Target, a bacterial GntR family transcriptional regulator: MAKQKKFMQIYEAMKEDILNGQIQYGEQITYEHDLVQLYQSSRATVRKALDLLALAGMIQKIHGTGSLVISQEVTEFPFSALVRFHEM

Starting binder, a nanobody: QVQLQESGGGLVQPGGSLRLSCAASGLTDNNYHMSWYRQAPGKERELVATTTASGRTTQYADSVKGRFTISRDNAKNTVSLQMNSLKPEDTAVYYCNLAGLRRGRLVQYWGQGTQVTVSS

Modelled complex:
């Protein structure tokens, strides 16, 4: 089995938190500092996980302010496509 | 008002085991990450183990992987840390932590800590 990279672990935890209502649809979510603290990870890792969530359609980034809008809709993006995106 | 009460700390010989427990009262829901941190004298507080609200996703500090196990019981609002194969380097005050997002911002609660001492 391939080792799971840390940003994928954080992505899965964030995904779980969105799906179970920890982060609610339509709310302005936490700033990156709060996410760094909640997930006990670096800012770079948090940003990578957020980019994956945005690609998967679960969040939408808001221009210039660092604010995020979260969707609780399940994406159809395949996991294999995400793995190839980051394999390079 | 949310309150956390740790228990299970104490003095143990190297190679021994302890199980820490943390009971949360005053919660309106169990939608929090539950974590254990530790702080040795003169060092910064560090994450030991964390689990998501469902318990499905866990993370461990590298220094404790394979020796410590975090678990939670949402019916009792408790989180536990089973600590096996203890080493002198594990000596610290261990803190229970709940963390979640409310209205888009981080909300945290901390226990007062329980001392774990690993010594001959």
């Amino acid at each position: 089995m391939a080792k799971q990279k840390k940003f994928m672990q954080i992505y899965e935890a964030m995904k779980e938190d969105i799906l179970n209502g920890q982060i609610q649809y339509g709310e302005q979510i936490t700033y990156e500092h709060d996410l760094v603290q909640l997930y006990q990870s670096s800012r770079a890792t948090v940003r990578k996980a957020l980019d994956l969530l945005a690609l998967a359609g679960m969040i939408q980034k808001i221009h210039g302010t660092g604010s995020l809008v979260i969707s609780q809709e399940v994406t159809e993006f395949p996991f294999s496509a995400l793995v190839r995106f980051h394999e390079m | 008002q949310v309150q956390l009460q740790e228990s299970g700390g104490g003095l143990v010989q190297p190679g021994g085991s302890l199980r820490l427990s943390c009971a949360a009262s005053g919660l309106t829901d169990n939608n929090y990450h539950m974590s254990w941190y530790r702080q040795a004298p003169g060092k910064e507080r560090e994450l030991v183990a964390t689990t998501t609200a469902s318990g499905r996703t866990t993370q461990y500090a590298d220094s404790v992987k394979g020796r410590f196990t975090i678990s939670r019981d949402n019916a009792k609002n408790t989180v536990s840390l089973q600590m096996n194969s203890l080493k002198p380097e594990d000596t610290a005050v261990y803190y229970c932590n709940l963390a979640g997002l409310r209205r888009g911002r981080l909300v945290q609660y901390w226990g007062q800590g329980t001392q774990v001492t690993v010594s001959s």

Residues are numbered sequentially along each chain, not by an antibody scheme. The site is a largely helical surface with acidic residues (Glu16, Asp17, Asp34), hydrophobic ones (Ile23, Leu38, Tyr39) and the loop glutamines Gln22 and Gln40. The nanobody meets it with all three CDR loops and part of its framework. All structures and binding effects here come from computation, and none has been measured. Each variant is compared with the parent, the best design up to that point.

Problem: Binder Gln59, in CDR2, grazes target Lys6, Ile10 and Tyr39, while Leu101, in CDR3, rests against target Ile23 and Leu38. What do Q59T and L101Y do?

Solution: Computed binding goes down sharply, and the model cannot place the variant reliably. An aromatic ring may not fit the leucine's space, but either edit could be responsible.

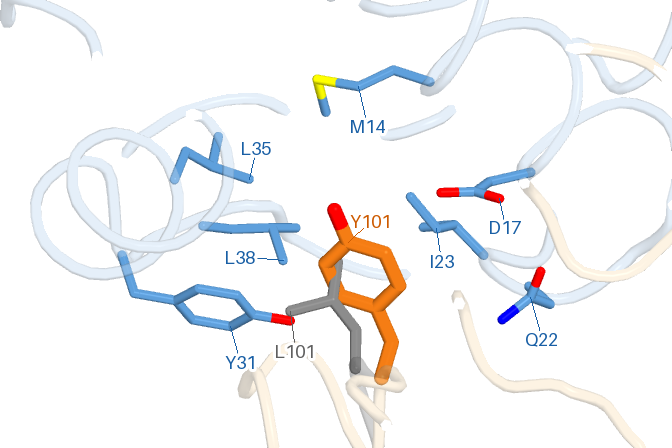
L101Y near target Asp17, Ile23 and Leu38, with the old side chain gray, the new one orange and target residues blue. Throughout, dashed lines are the polar contacts of just the one model drawn; the text counts only contacts that most of the models share.

Problem: Binder Gly100 only brushes target Gln22 and Leu38. What if L101Y comes with G100Q instead?

Solution: Computed binding goes down. Tyr101 hydrogen-bonds to target Asp17 and lies against Gln22, Ile23 and Tyr31, while Gln100 makes no lasting contact. Binder His33 loses target Leu38 and Tyr39, which may offset the tyrosine's gains.

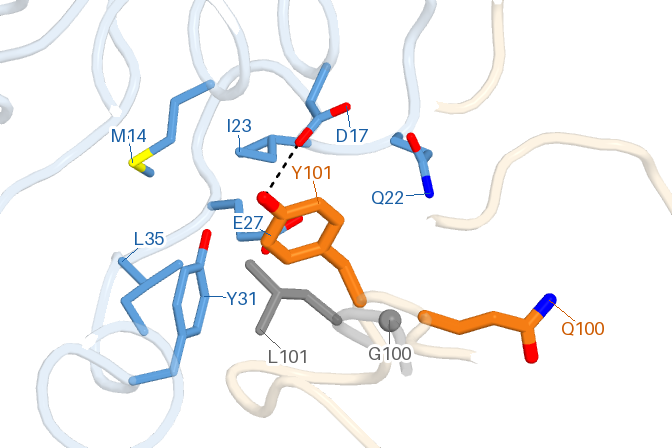
L101Y and G100Q with target Asp17, Gln22, Ile23 and Tyr31.

Problem: Binder Tyr32, in CDR1, skims target Gln22, and Gly104, in CDR3, lies loosely by target Glu27, Thr30 and Asp34. How do Y32Q and G104D fare?

Solution: Computed binding goes far down, with no dependable pose. Asp104 would bring negative charge toward two acids, and removing Tyr32 might unsettle CDR1.

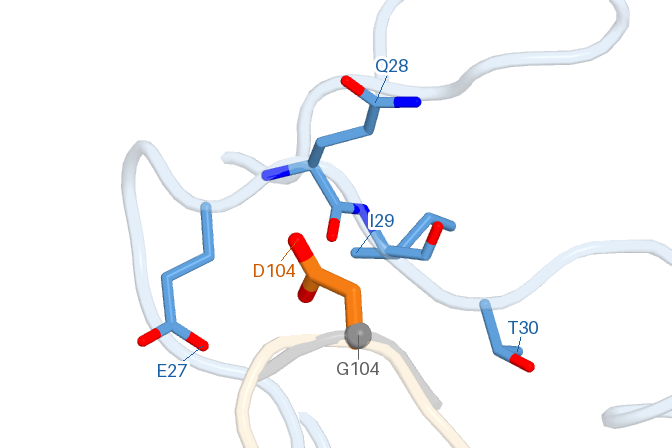
G104D, overlaid on the parent's pose, near target Glu27 and Thr30.

Problem: Binder Asn31, in CDR1, hydrogen-bonds to target Gln22 through side chain and backbone. What happens when N31L joins Q59T and L101Y?

Solution: Computed binding goes down, though less than with that pair alone. Leu31 keeps the backbone bond and lies against target Asn20 and Gln22, which may soften the loss. Tyr101 packs against target Ile23 without bonding to Asp17.

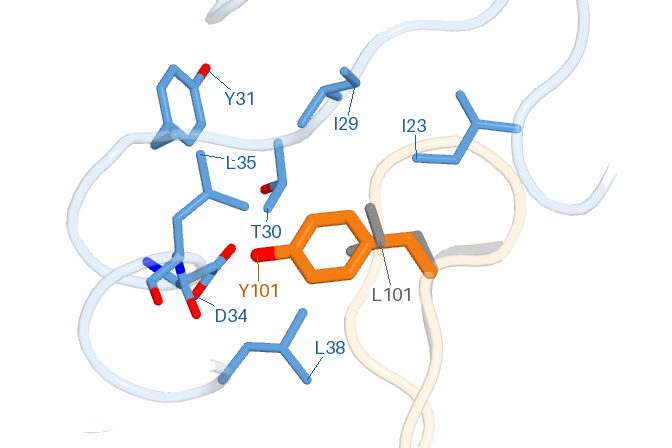
L101Y among target Ile23, Tyr31 and Leu38.

Problem: Binder Arg103, in CDR3, has only a glancing contact with target Glu27. What comes of pairing R103S with N31L, the edit beside target Gln22?

Solution: Computed binding goes up, and this variant becomes the parent. Leu31 again covers target Asn20 and Gln22, while Ser103 remains peripheral. Packing against these polar side chains may be worth more than the asparagine's hydrogen bond, although the serine could also contribute.

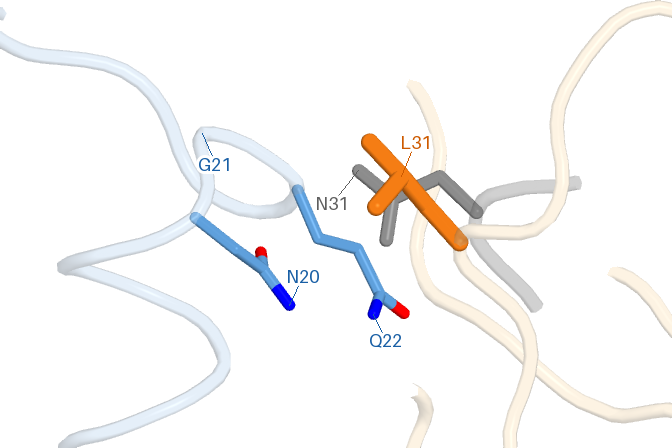
N31L beside target Asn20 and Gln22.

Problem: Binder Leu31 now covers target Asn20 and Gln22, Gly100 brushes Gln22 and Leu38, and Ser103 skims Glu27. What about L31N, G100R and S103D?

Solution: Down goes computed binding. Arg100 reaches target Gln22, but Asn31 gives up the packing there and Asp103 sits near the like-charged Glu27. Either cost could outweigh the new contact.

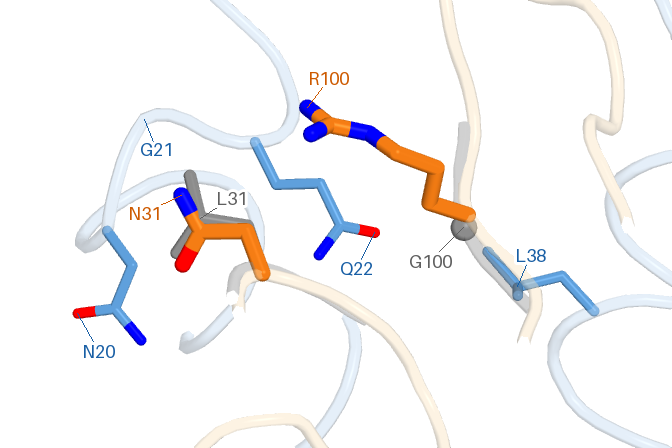
L31N and G100R near target Asn20, Gln22 and Leu38.

Problem: Binder Gln59 still grazes target Gln9 and Tyr39, and Leu101 rests on Ile23 and Leu38. How do Q59T and L101Y behave in this parent?

Solution: Computed binding goes down steeply. Thr59 packs against target Tyr39 and Tyr101 bonds to Asp17, while binder His33 loses Leu38 and Tyr39. That exchange does not readily explain so large a drop.

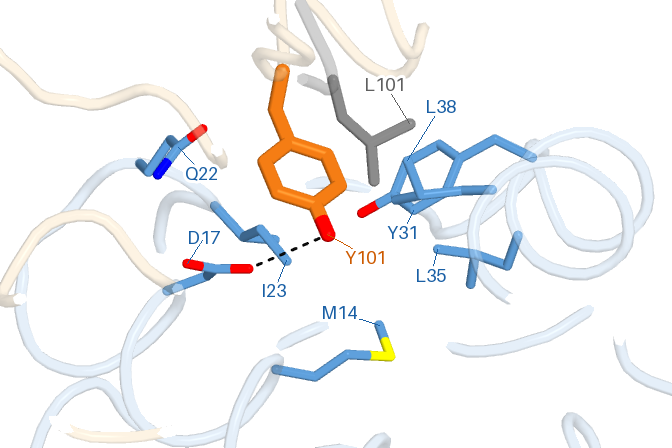
L101Y with target Asp17, Gln22, Ile23 and Tyr31.

Problem: Binder Ser54, in CDR2, hydrogen-bonds to target Glu16, Gly100 lies near Gln22, and Arg105, in CDR3, forms a salt bridge with Asp34. What follows from S54K, G100R and R105D?

Solution: Computed binding goes down heavily, and no trustworthy pose emerges. Turning the salt bridge into a meeting of two acids is a likely cause, though the two long basic side chains may also interfere.

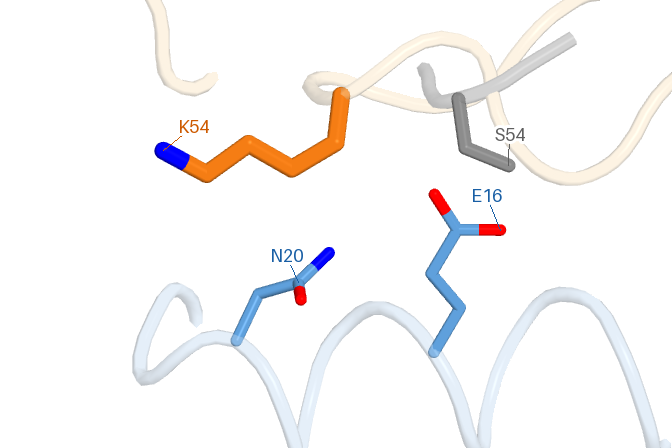
S54K near target Glu16 and Asn20.

Problem: Binder Leu31 covers target Asn20 and Gln22, the Gly104 backbone bonds to Glu27, and Leu106, in CDR3, lies along Asp34, Gln37 and Leu38. What do L31Y, G104W and L106Y bring?

Solution: They send computed binding far down and leave the pose uncertain. Three aromatic side chains may be more bulk than the interface can accommodate.

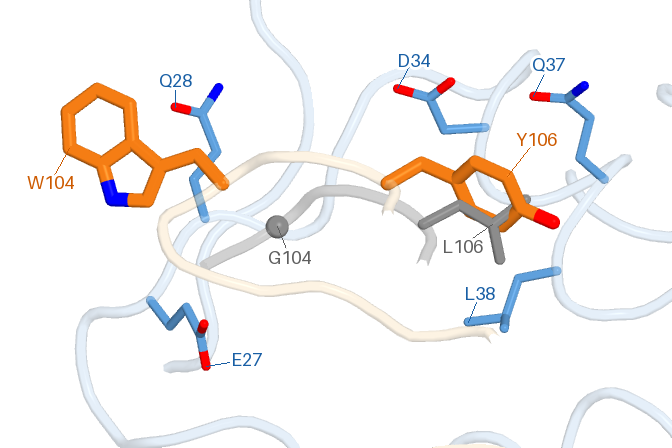
G104W and L106Y near target Glu27, Asp34 and Leu38.

Problem: Binder Thr28, in CDR1, has no lasting target contact, and Leu101 rests on target Ile23 and Leu38. What is the effect of T28S with L101Y?

Solution: Computed binding goes down by a wide margin. Ser28 stays clear of the target, while Tyr101 turns toward target Thr30, Asp34 and Leu35. Binder Arg105 loses its salt bridge, perhaps displaced by the ring.

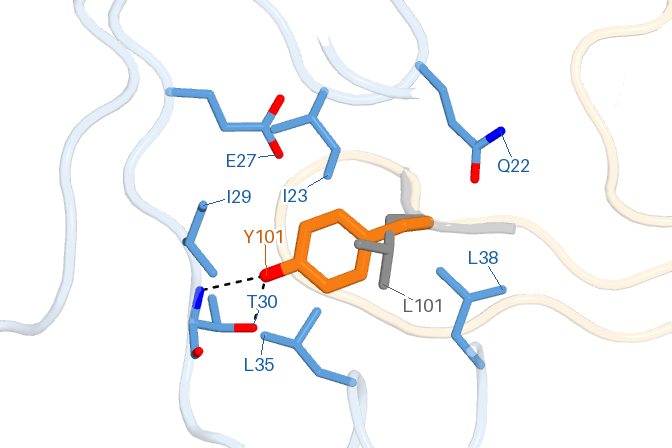
L101Y near target Ile23, Thr30 and Leu35.

Problem: Binder Gln59 grazes target Gln9 and Tyr39, Gly100 brushes Gln22 and Leu38, and Leu101 rests on Ile23 and Leu38. What if Q59T, G100Q and L101Y come together?

Solution: Computed binding goes up, and all three edits pass into the new parent. Thr59 hydrogen-bonds to target Gln9 and packs against Tyr39. Tyr101 bonds to target Asp17 and lies against Gln22, Ile23 and Tyr31, while the binder framework gains contacts along target Leu38 to Gln40.

The same variant without G100Q falls steeply, so Gln100 matters here despite having no stable target contact. Replacing a flexible glycine may steady CDR3. Yet G100Q with L101Y lowers computed binding in the starting design, so the benefit depends on the surrounding edits.

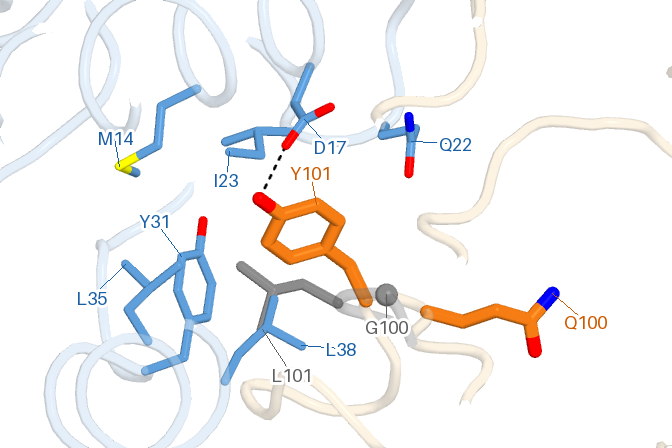
L101Y and G100Q with target Asp17, Gln22, Ile23 and Tyr31.

Problem: Binder Ser54 bonds to target Glu16, and Ala99, in CDR3, sits against target Leu38. How do S54N and A99S compare?

Solution: Computed binding goes down a long way. Asn54 preserves the bonds to target Glu16, but Ser99 largely lets go of Leu38 and the CDR3 contacts rearrange. A hydroxyl may suit that hydrophobic spot poorly, though neither edit is tested alone.

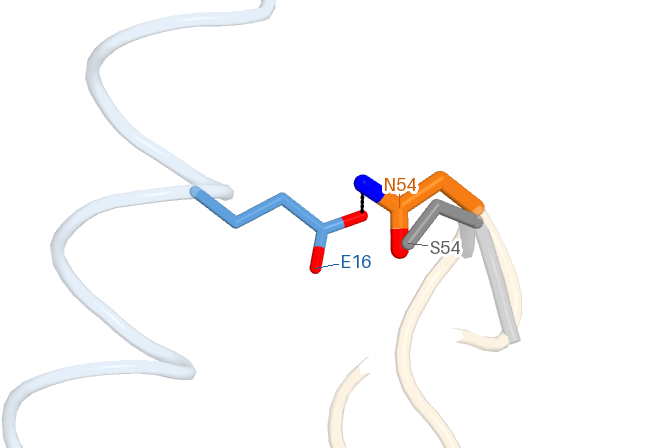
S54N beside target Glu16.

Problem: Binder Tyr101 bonds to target Asp17 and covers Ile23 and Tyr31, while Leu106 lies against Asp34 and Leu35. Where do Y101Q and L106F lead?

Solution: Computed binding goes sharply down. Gln101 bonds to the target's Thr30 backbone but loses Asp17 and Tyr31, and Phe106 trades Leu35 for Thr30 and Leu38. Glutamine probably cannot replace the ring's combination of reach and flat surface.

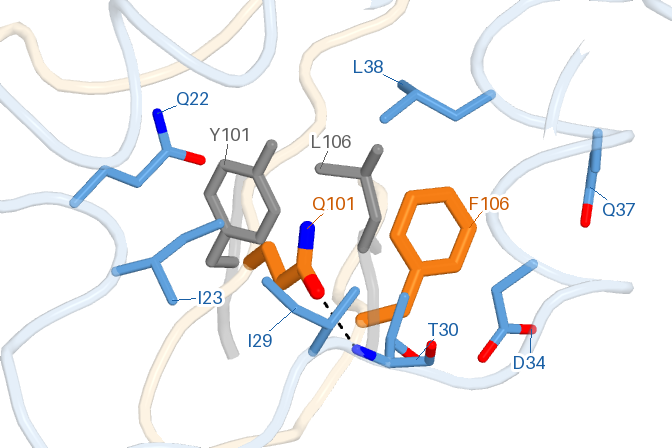
Y101Q and L106F near target Ile23, Thr30 and Leu38.

Problem: Binder Ser35, in CDR1, just reaches target Leu38, and Leu106 lies against Asp34 and Leu35. What do S35T and L106D do?

Solution: Computed binding goes far down, without a credible pose. Asp106 would replace hydrophobic packing with a negative charge beside target Asp34, making it the likelier cause.

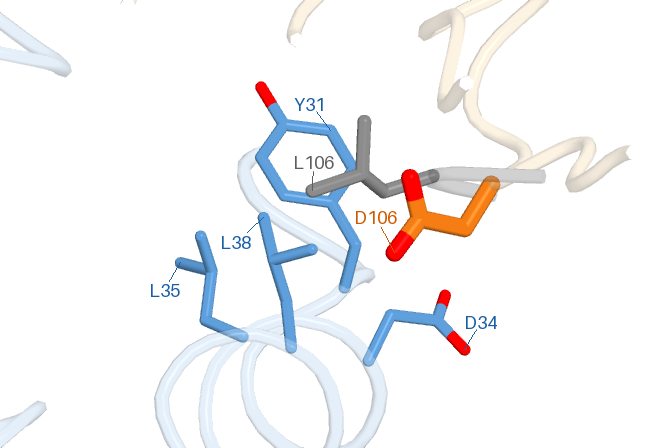
L106D, overlaid on the parent's pose, near target Asp34 and Leu35.

Problem: Binder Thr59 bonds to target Gln9, Tyr101 to Asp17, and the Gly104 backbone to Thr30. What happens with T59Q, Y101L and G104S?

Solution: The trio takes computed binding down. Ser104 bonds to target Glu27, Gln59 bonds to the Tyr39 backbone, and Leu101 regains Leu38. These gains apparently cannot repay the lost bonds to Gln9 and Asp17 and the lost framework contacts.

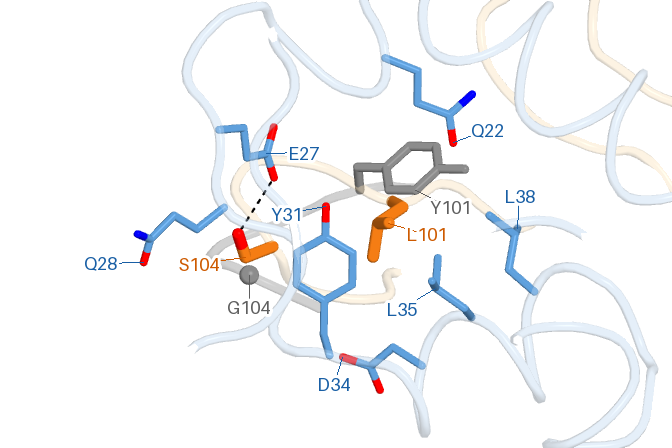
Y101L and G104S near target Glu27, Tyr31 and Leu38.

Problem: Binder Leu31 covers target Asn20 and Gln22, with Thr59 on Gln9 and Tyr101 on Asp17. What if L31N accompanies T59Q and Y101L?

Solution: Computed binding goes down steeply, and the nanobody shifts on the target. Asn31 loses target Asn20, Gln59 loses Gln9, and Leu101 loses Asp17. Gln100 remains, suggesting that it helps only alongside the other edits.

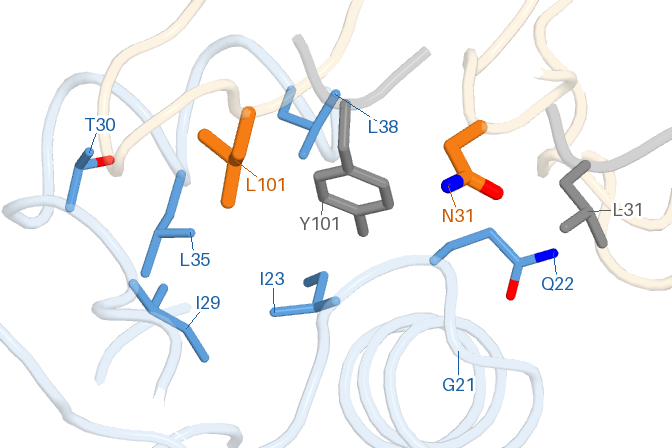
Y101L and L31N near target Gln22, Ile23 and Leu38.

Problem: Binder His33, in CDR1, hydrogen-bonds to target Asp17, Leu31 covers Asn20 and Gln22, and Leu106 meets Asp34 and Leu35. How do L31I, H33Y and L106F fare?

Solution: Computed binding goes down greatly, and the model settles on no clear pose. Tyr33 may crowd binder Tyr101 at target Asp17, although the other two changes in shape could also contribute.

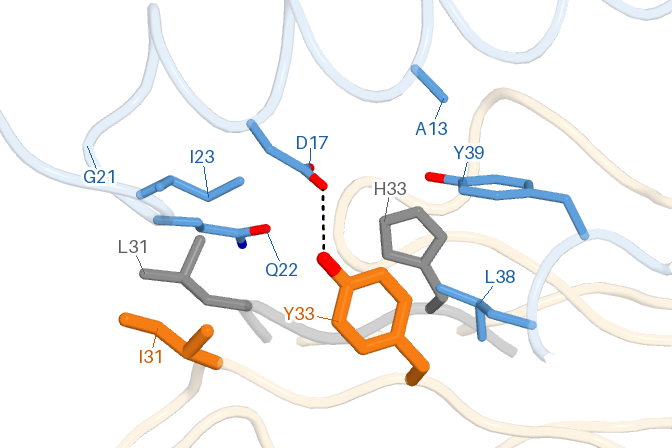
H33Y and L31I near target Asp17, Gln22 and Tyr39.

The best design carries N31L, Q59T, G100Q, L101Y and R103S. Its computed binding is far above that of the start, and its interface is predicted with moderate confidence.

Final sequence: QVQLQESGGGLVQPGGSLRLSCAASGLTDNLYHMSWYRQAPGKERELVATTTASGRTTTYADSVKGRFTISRDNAKNTVSLQMNSLKPEDTAVYYCNLAQYRSGRLVQYWGQGTQVTVSS

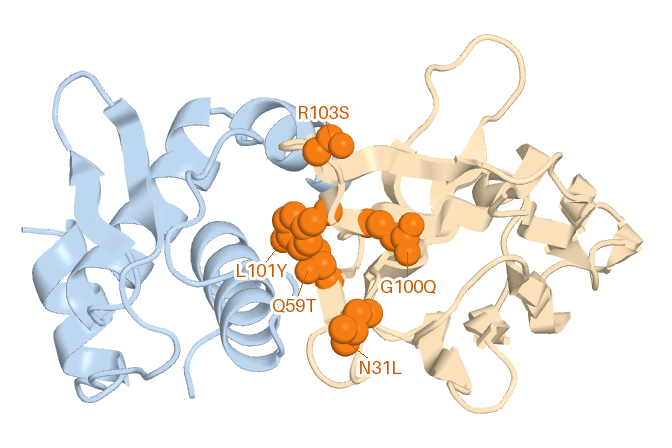
The final complex, with the target pale blue, the binder pale orange and the side chains that differ from the start as orange spheres.

The predictions favor a binder that answers this target's acids with hydrogen-bond donors or positive charge: Thr52 and Ser54 at target Glu16, His33 and Tyr101 at Asp17, and Arg105 at Asp34. They favor modest hydrophobic side chains nearby, with binder Leu31 on target Asn20 and Gln22, Ala99 on Leu38, and Leu106 on Leu35. Framework Tyr37, Arg45 and Leu47 hold the target stretch from Leu38 to Gln40. Tyr101 is favored only as part of a set, with the short polar Thr59 at target Gln9 and Gln100 beside it in the loop.

Although these edits are never tested singly, the predictions argue against acids at binder positions 103 to 106, which lie near target Glu27 and Asp34, against aromatic bulk at 104 and 106, and against a polar side chain at 99.